Biochemist: The target is a Phage-Barnase-EndoU-ColicinE5/D-RelE like nuclease 3 domain-containing protein from Gammaproteobacteria: MNVLLPGDVSHQVLNNKKTKNARVTNSKGTTSFGQIPKLNSQFPEAEVILKLGDPGFYDLKVKQLKGAFGLRHIWDKHRSEINAQDASDVVKFIENVIRGGAEVLIEYGKDPNKPIILESSSGMVIVELKRPQGEDPYYSIVTAYDRKSHPGTLMGTL

The starting design is an 87-residue minibinder: MLSKAEALLIALNVLFYKEMLKENGEKDISEEYIKNRFYDAFEKFSENPDDATEEELDEYFKEILELIEEFDSFEELEKEVEDFLAQ

In silico complex, binder last:
């Protein structure tokens, strides 16, 4: 089993890195948080997925946190900002950002692997396109926070 | 047994998370959280992570916490790690 309900993600699970590729469901118990439409030849129509994720590590060469993504990363870095007390609160924040017509932006000239931003009045969700061998592509949530700036070009809505 | 390079990289990562949580307003960073970050760094930077016993891991964790205390700031530790690795 590689799917978790938010209520099954304890603080102990949040604090380790095991099963980083497990999917965490929305509050309705399904894995899709929404569908990004085809934006261009690089960015196909695909579902938005939350993974349990990884806290990452500090990379001395670039002096940045690397490999951090998903629920654990949002919990570690942004839980105070979004007032989250547990994994379910993080899931609800993400739902609130992308529910009901969140804007889809592309930020050209930054990270070519993570240029897709989902934005609403509730905040932002950053996603990365994944193209696993033998599976359909999907957008994996990297991070989420409550900033409301518009750093990129509007390409559509959810 | 941790080499100096391993200990410095592990300490740098553990201290990074402590400072990140402090900057985010977390006053009471749990020992469990920090120990888990130590396990992650140990697995990443140790040459033979699977060889350590639980008792050795506890000793290494104490060594890392003591090493962190030798520095006044994250930036000071980062500089020491950079200088050591550039040799």
């Amino acid at each position: 089993m590689n799917v978790l309900l938010p209520g099954d993600v304890s603080h102990q699970v949040l604090n380790n890195k095991k099963t980083k590729n497990a999917r965490v469901t929305n509050s309705k118990g399904t894995t899709s948080f929404g569908q990004i439409p085809k934006l261009n030849s690089q960015f196909p129509e695909a579902e938005v997925i939350l993974k349990l994720g990884d806290p990452g590590f500090y990379d001395l060469k670039v002096k940045q946190l690397k490999g951090a993504f998903g629920l654990r990363h949002i919990w570690d870095k942004h839980r105070s900002e979004i007032n989250a007390q547990d994994a379910s609160d993080v899931v609800k924040f993400i739902e609130n950002v992308i529910r009901g017509g969140a804007e889809v932006l592309i930020e050209y000239g930054k990270d070519p692997n993570k240029p897709i931003i989902l934005e609403s009045s509730s905040g932002m969700v950053i996603v990365e396109l994944k193209r696993p061998q033998g599976e359909d592509p999907y957008y994996s949530i990297v991070t989420a926070y409550d900033r409301k700036s518009h750093p990129g070009t509007l390409m559509g809505t959810l | 047994m941790l080499s100096k390079a391993e200990a410095l990289l592990i300490a740098l990562n553990v201290l990074f998370y402590k400072e990140m949580l402090k900057e985010n307003g977390e006053k009471d960073i749990s020992e469990e959280y920090i120990k888990n970050r130590f396990y992650d760094a140990f697995e990443k930077f140790s040459e033979n992570p699977d060889d350590a016993t639980e008792e050795e891991l506890d000793e290494y964790f104490k060594e890392i916490l003591e090493l962190i205390e030798e520095f006044d700031s994250f930036e000071e530790l980062e500089k020491e790690v950079e200088d050591f690795l550039a040799q």

Where do they meet?

Structural biologist: The target offers a largely hydrophobic patch of strand and loop, made of Pro55, Gly56, Phe57, Tyr58, Leu60, Lys63 and Leu65. The site also includes a polar helical stretch from Asp76 to Ser80, and the region around Asn15 and Lys17. The binder presents helices 1, 2 and 4. All structures and outcomes here, however reasonable, are computed rather than measured.

Biochemist: The first variant has glycine in place of Leu21, phenylalanine in place of Tyr33 and alanine in place of Glu78. Leu21 grazes the target, while Tyr33 and Glu78 hydrogen-bond to target Asp76 and Tyr58, respectively. What happens?

Structural biologist: Predicted binding is greatly reduced. Both hydrogen bonds disappear, although Phe33 still meets target Asp76. Those losses probably matter, and glycine may loosen helix 1, but the effects cannot be separated.

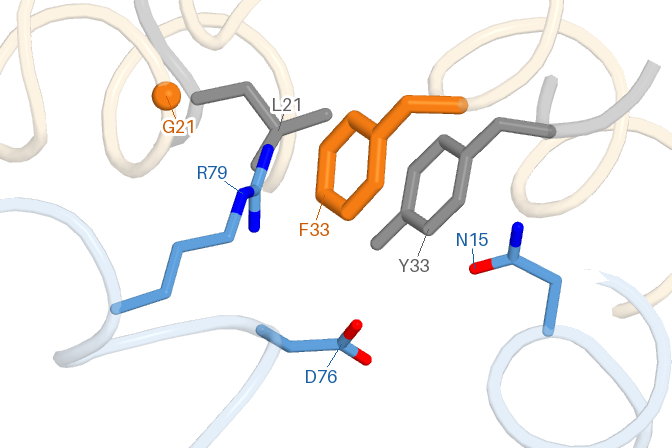
Phenylalanine in place of Tyr33 and glycine in place of Leu21, with old side chains gray, new ones orange, and target Asn15, Asp76 and Arg79 blue. Dashes in these pictures mark polar contacts in a single prediction; the text follows the consensus of the predictions, so the two can differ.

Biochemist: What about isoleucine in place of Val14, a helix 1 residue with no lasting target contact?

Structural biologist: Predicted binding is essentially unchanged. Isoleucine doesn't engage the target either, and the salt bridge from binder Glu43 to target Lys17 drops out at no evident cost. Valine stays.

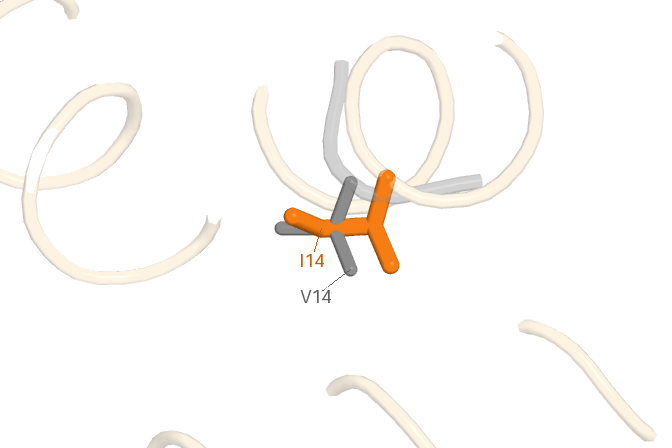
Isoleucine in place of Val14, with no target residue near enough to show.

Biochemist: Next is lysine in place of Glu78, on helix 4. Besides its hydrogen bond, the glutamate lies against target Tyr58, Leu60 and Lys63.

Structural biologist: It underperforms in silico. Lysine still touches target Tyr58 and Leu60, but loses the hydrogen bond and the Lys63 contact. An acid likely suits that positively charged neighbor better.

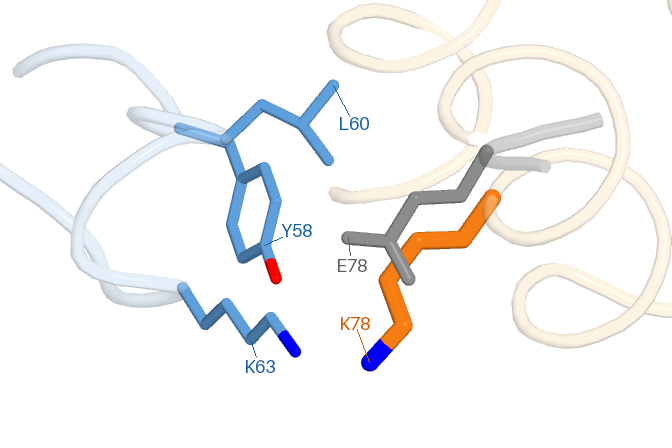
Lysine in place of Glu78, beside target Tyr58, Leu60 and Lys63.

Biochemist: And tyrosine in place of Leu12, with glutamine in place of Asp40? Leu12, on helix 1, meets target Tyr58 and Leu60; Asp40, on helix 2, meets target Lys17.

Structural biologist: The pair is strongly disfavored by the calculation. The binder cannot be placed reliably on the target, so there are no contacts to explain why.

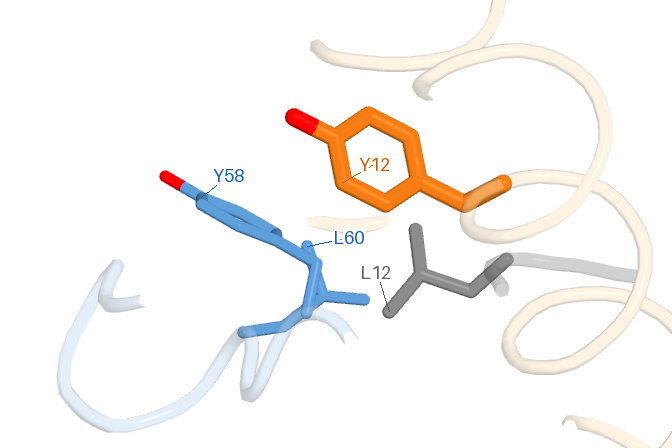
Tyrosine in place of Leu12, with target Tyr58 and Leu60.

Biochemist: Now take serine in place of Phe16, arginine in place of Tyr17 and methionine in place of Phe45. On helix 1, Phe16 contacts target Tyr58 and Leu65, and Tyr17 hydrogen-bonds to the target backbone at Pro55 and Gly56. Phe45 skims target Phe57.

Structural biologist: The predicted effect is negative. Arg17 keeps the backbone bonds and adds a salt bridge to target Asp76, while Met45 remains peripheral. However, binder positions 16 and 17 both lose target Leu65, so lost hydrophobic cover may outweigh the new charge pair.

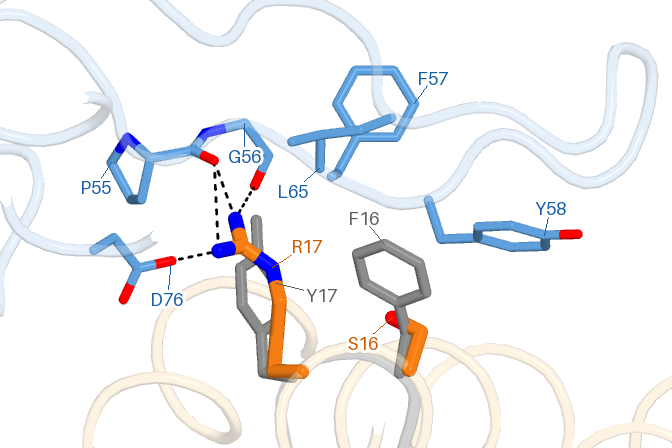
Arginine in place of Tyr17 and serine in place of Phe16, near target Pro55, Gly56, Tyr58, Leu65 and Asp76.

Biochemist: What of glycine in place of Glu26, arginine in place of Glu43 and tyrosine in place of Lys44? Glu26, in a loop, pairs with target Arg79 and hydrogen-bonds to Ser80. On helix 2, Glu43 pairs with target Lys17, and Lys44 rests against target Phe57.

Structural biologist: Predicted binding is reduced. Tyr44 maintains the contact with target Phe57, but Gly26 and Arg43 disengage. Removing acidic partners for the target's basic residues is a plausible cause, though no change is isolated.

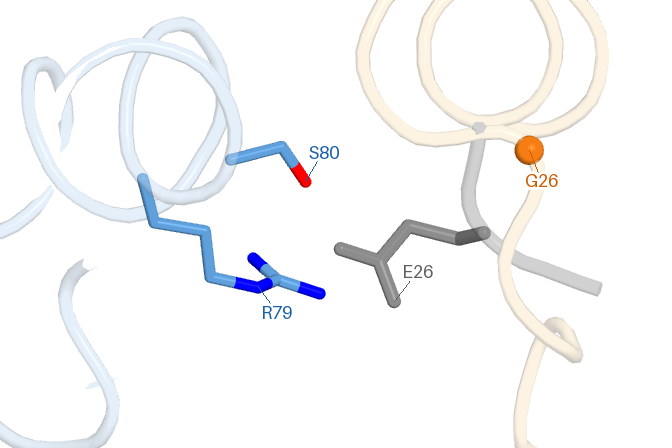
Glycine in place of Glu26, with target Arg79 and Ser80.

Biochemist: How does glutamine in place of Asn24 fare? From helix 1, the asparagine hydrogen-bonds to the target backbone at Asp76 and Lys77.

Structural biologist: It outperforms the starting design in silico and becomes the running best. Glutamine bonds to the target backbone at Lys77 and Ser80, and settles against Ser80. Its extra methylene may bring the amide into a more comfortable position.

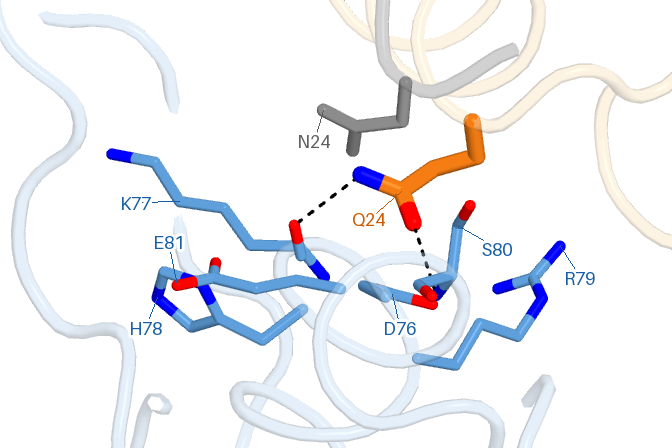
Glutamine in place of Asn24, along target Asp76 through Glu81.

Biochemist: On that background, what about tryptophan in place of Lys44, the neighbor of target Phe57?

Structural biologist: The predicted effect is strongly negative. Tryptophan still meets target Phe57, while binder Tyr33 no longer lies against target Asp76. The bulky ring might shift helix 2, but the contacts hardly explain so large a drop.

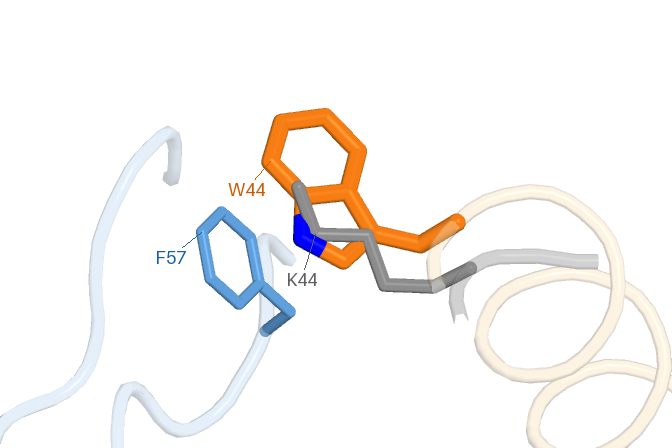
Tryptophan in place of Lys44, beside target Phe57.

Biochemist: Then comes asparagine in place of Phe16, the ring against target Tyr58 and Leu65, plus asparagine back in place of Gln24, which bonds to target Lys77 and Ser80.

Structural biologist: This is disfavored by the calculation. Asn24 bonds extensively to the target backbone, but Asn16 loses target Leu65, and binder Tyr17 loses target Pro55. Extra hydrogen bonds apparently don't compensate for poorer hydrophobic contact, though the reversal at position 24 may also contribute.

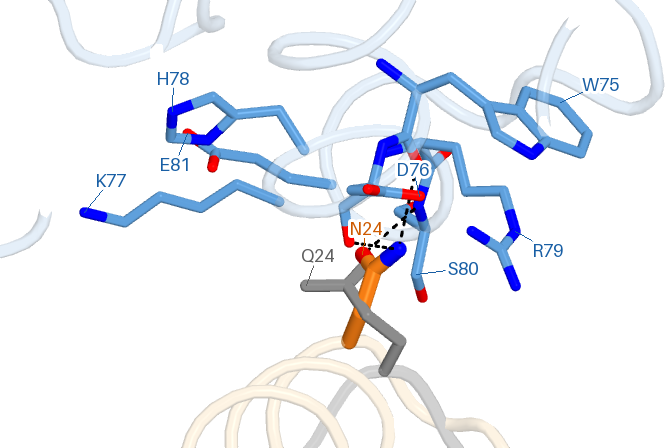
Asparagine in place of Gln24, along target Trp75 through Glu81.

Biochemist: And isoleucine in place of Tyr17, which touches target Pro55 and bonds to the backbone there and at Gly56?

Structural biologist: Predicted binding is sharply reduced. Isoleucine makes no persistent target contact, and binder Gln24, Arg37 and Glu43 lose interactions too. A short, branched side chain probably cannot span the gap that the ring fills.

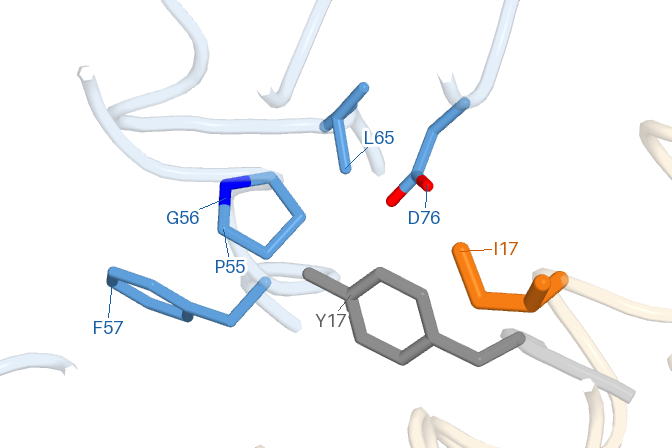
Isoleucine in place of Tyr17, with target Pro55, Gly56, Phe57 and Leu65.

Biochemist: What does tyrosine in place of Phe74 do? That helix 4 ring sits against target Tyr58.

Structural biologist: It underperforms badly in silico. Tyr74 only brushes target Tyr58, and binder Glu78 loses contact with target Lys63. The added hydroxyl may be hard to accommodate in a snug, nonpolar spot.

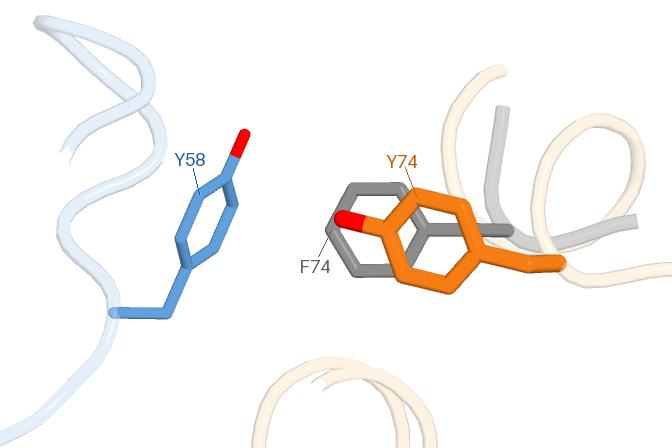
Tyrosine in place of Phe74, near target Tyr58.

Biochemist: Consider phenylalanine in place of Tyr17, with leucine in place of Glu26. The old residues supply the backbone bonds to target Pro55 and Gly56 and the salt bridge to target Arg79.

Structural biologist: Predicted binding is improved, and both changes join Gln24 in the running best. Phe17 gives up the hydrogen bonds but nestles among target Pro55, Gly56, Phe57 and Leu65. Leu26 lies along target Arg79, and Gln24 gains a bond to the backbone of target Asp76. Nonpolar contact may pay better here than polar bonds that compete with water, but neither change earns the credit alone.

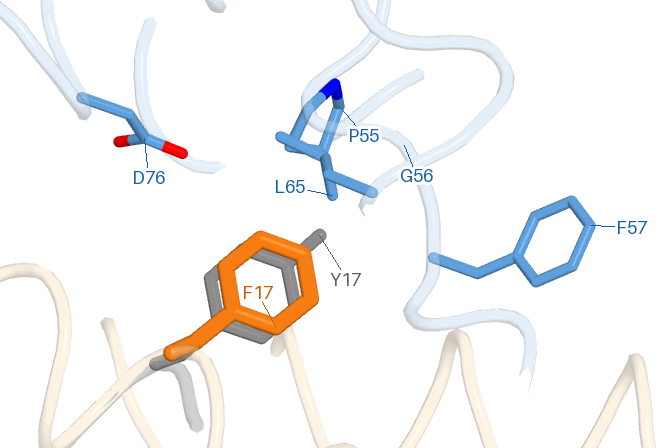
Phenylalanine in place of Tyr17, among target Pro55, Gly56, Phe57 and Leu65.

Biochemist: What about tyrosine in place of Leu12, now with lysine in place of Phe45? Leu12 contacts target Tyr58 and Leu60, while Phe45, on helix 2, just reaches that same Tyr58.

Structural biologist: The calculation strongly disfavors it. Tyr12 keeps leucine's partners and Lys45 meets target Phe57, but binder Glu78 loses target Tyr58, and binder Phe17 loses Phe57. Both variants with Tyr12 fare poorly, which suggests crowding, although each carries another change.

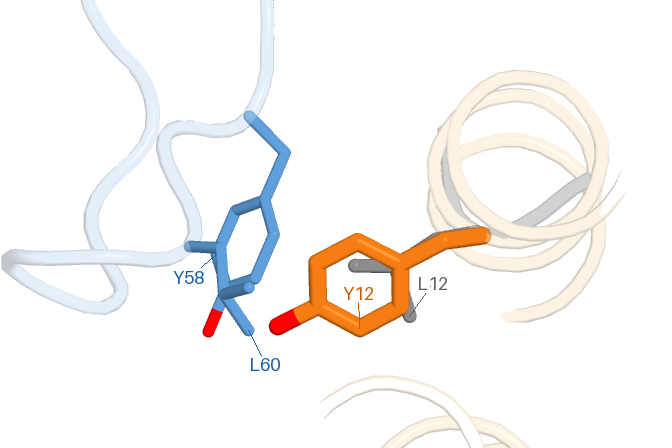
Tyrosine in place of Leu12, beside target Tyr58 and Leu60.

Biochemist: Next are leucine in place of Phe16 and valine in place of Met20, both on helix 1. Phe16 spans target Tyr58 and Leu65; Met20 lies against target Asp76 and Lys77.

Structural biologist: The predicted effect is large and negative. Leu16 retains only target Tyr58, and Val20 scarcely reaches methionine's partners. Both may be too short. Every replacement for Phe16 so far loses target Leu65, though always alongside other changes.

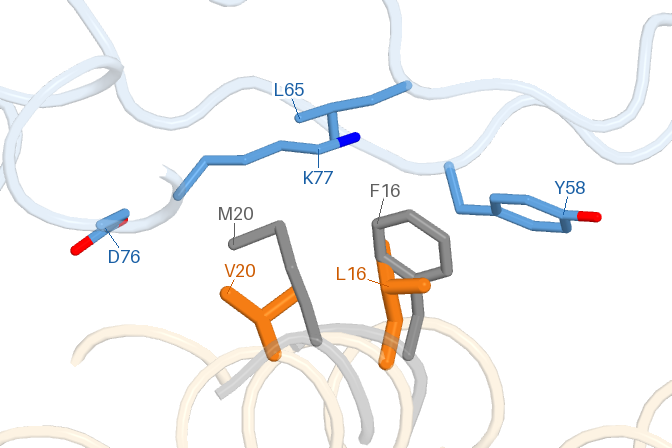
Leucine in place of Phe16 and valine in place of Met20, with target Tyr58, Leu65, Asp76 and Lys77.

Biochemist: And valine in place of Ala52, a loop residue without a regular target partner?

Structural biologist: The predicted effect is about neutral, presumably because valine also stays clear of the target. The running best keeps alanine.

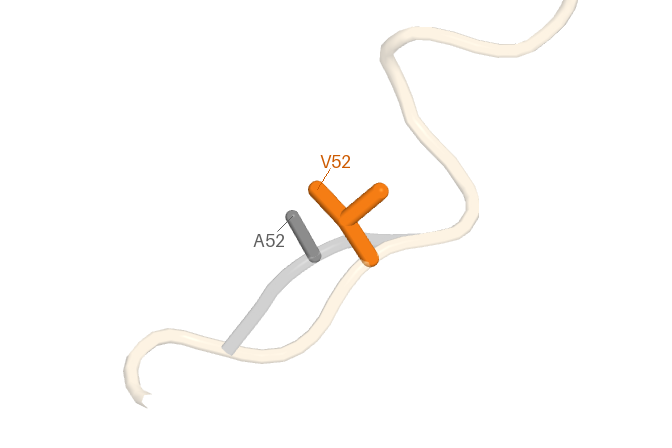
Valine in place of Ala52, with no target residue close enough to draw.

Biochemist: How about glutamate in place of Lys22, asparagine in place of Lys27 and leucine in place of Val81? The lysines, in helix 1 and the following loop, make no stable target contact. Val81, on helix 4, touches target Leu60.

Structural biologist: This variant is favored by the calculation and becomes the running best. Leu81 keeps the contact with target Leu60, while Glu22 and Asn27 remain off the interface. Binder Phe45 gains target Phe57, and binder Leu12 loses target Leu60. Leucine may fill the space or support the helix better, but the altered surface charge could matter too.

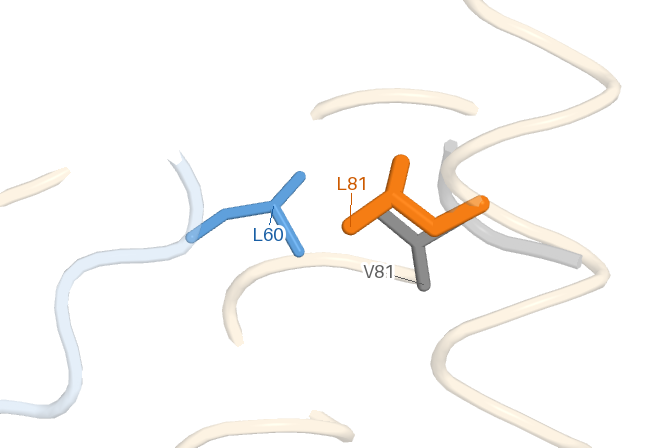
Leucine in place of Val81, beside target Leu60.

Biochemist: What happens with threonine in place of Tyr33 and alanine in place of Leu85? Tyr33, on helix 2, contacts target Asn15 and hydrogen-bonds to target Asp76. Leu85, on helix 4, grazes target Leu60.

Structural biologist: It underperforms in silico by a wide margin. Thr33 loses target Asp76 and hardly reaches Asn15, and Ala85 leaves the interface. Both variants replacing Tyr33 lose its hydrogen bond, suggesting that the hydroxyl matters, though neither isolates it.

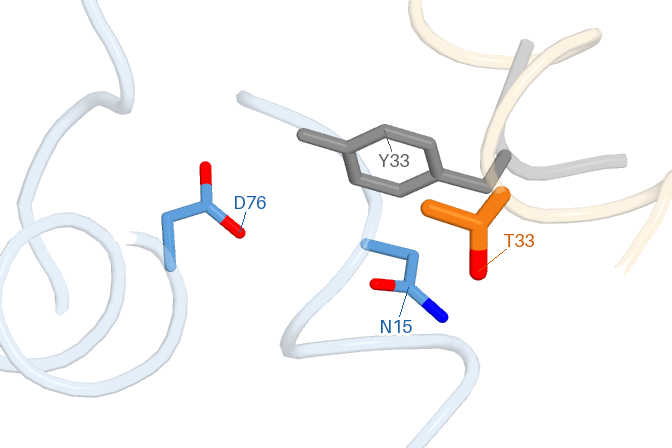
Threonine in place of Tyr33, with target Asn15 and Asp76.

Biochemist: Which design is best overall?

Structural biologist: The one carrying Phe17, Glu22, Gln24, Leu26, Asn27 and Leu81. Its predicted binding is greatly improved over the start, and its interface is modelled with confidence. Its sequence is: MLSKAEALLIALNVLFFKEMLEEQGLNDISEEYIKNRFYDAFEKFSENPDDATEEELDEYFKEILELIEEFDSFEELEKELEDFLAQ

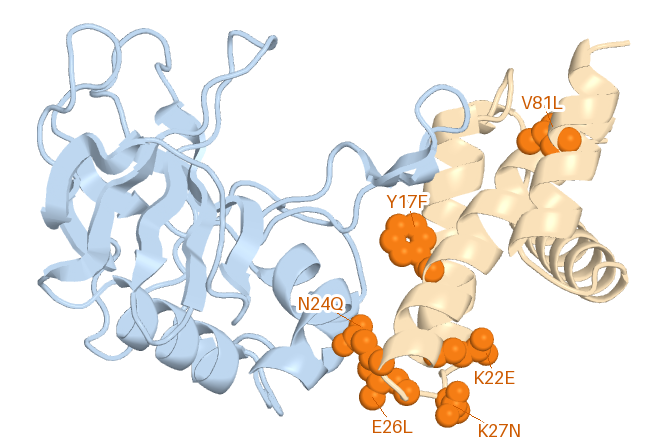
The whole final complex, with the target pale blue, the binder pale orange and side chains that differ from the start as orange spheres.

Biochemist: So what does this target want from a binder?

Structural biologist: The predictions favor closely fitted hydrophobic cover of the target's patch from Pro55 to Leu65. Binder Phe16 and Phe17 supply aromatic rings, Leu12 and Phe74 meet target Tyr58, and Leu81 meets target Leu60. Binder Glu78 adds an acid that hydrogen-bonds to target Tyr58 beside Lys63. Binder Asn13, Asn36, Arg37 and Glu82 also make polar contacts, but no variant tests them.

Along the target's helix from Asp76 to Ser80, the predictions favor reach: glutamine at binder position 24 for backbone hydrogen bonds and, less certainly, tyrosine at 33, methionine at 20 and leucine at 26.

In the binder, they argue against isoleucine at 17, tryptophan at 44, tyrosine at 74 and lysine at 78. The combined changes also suggest avoiding tyrosine at 12 and smaller side chains at 16, 20 and 33.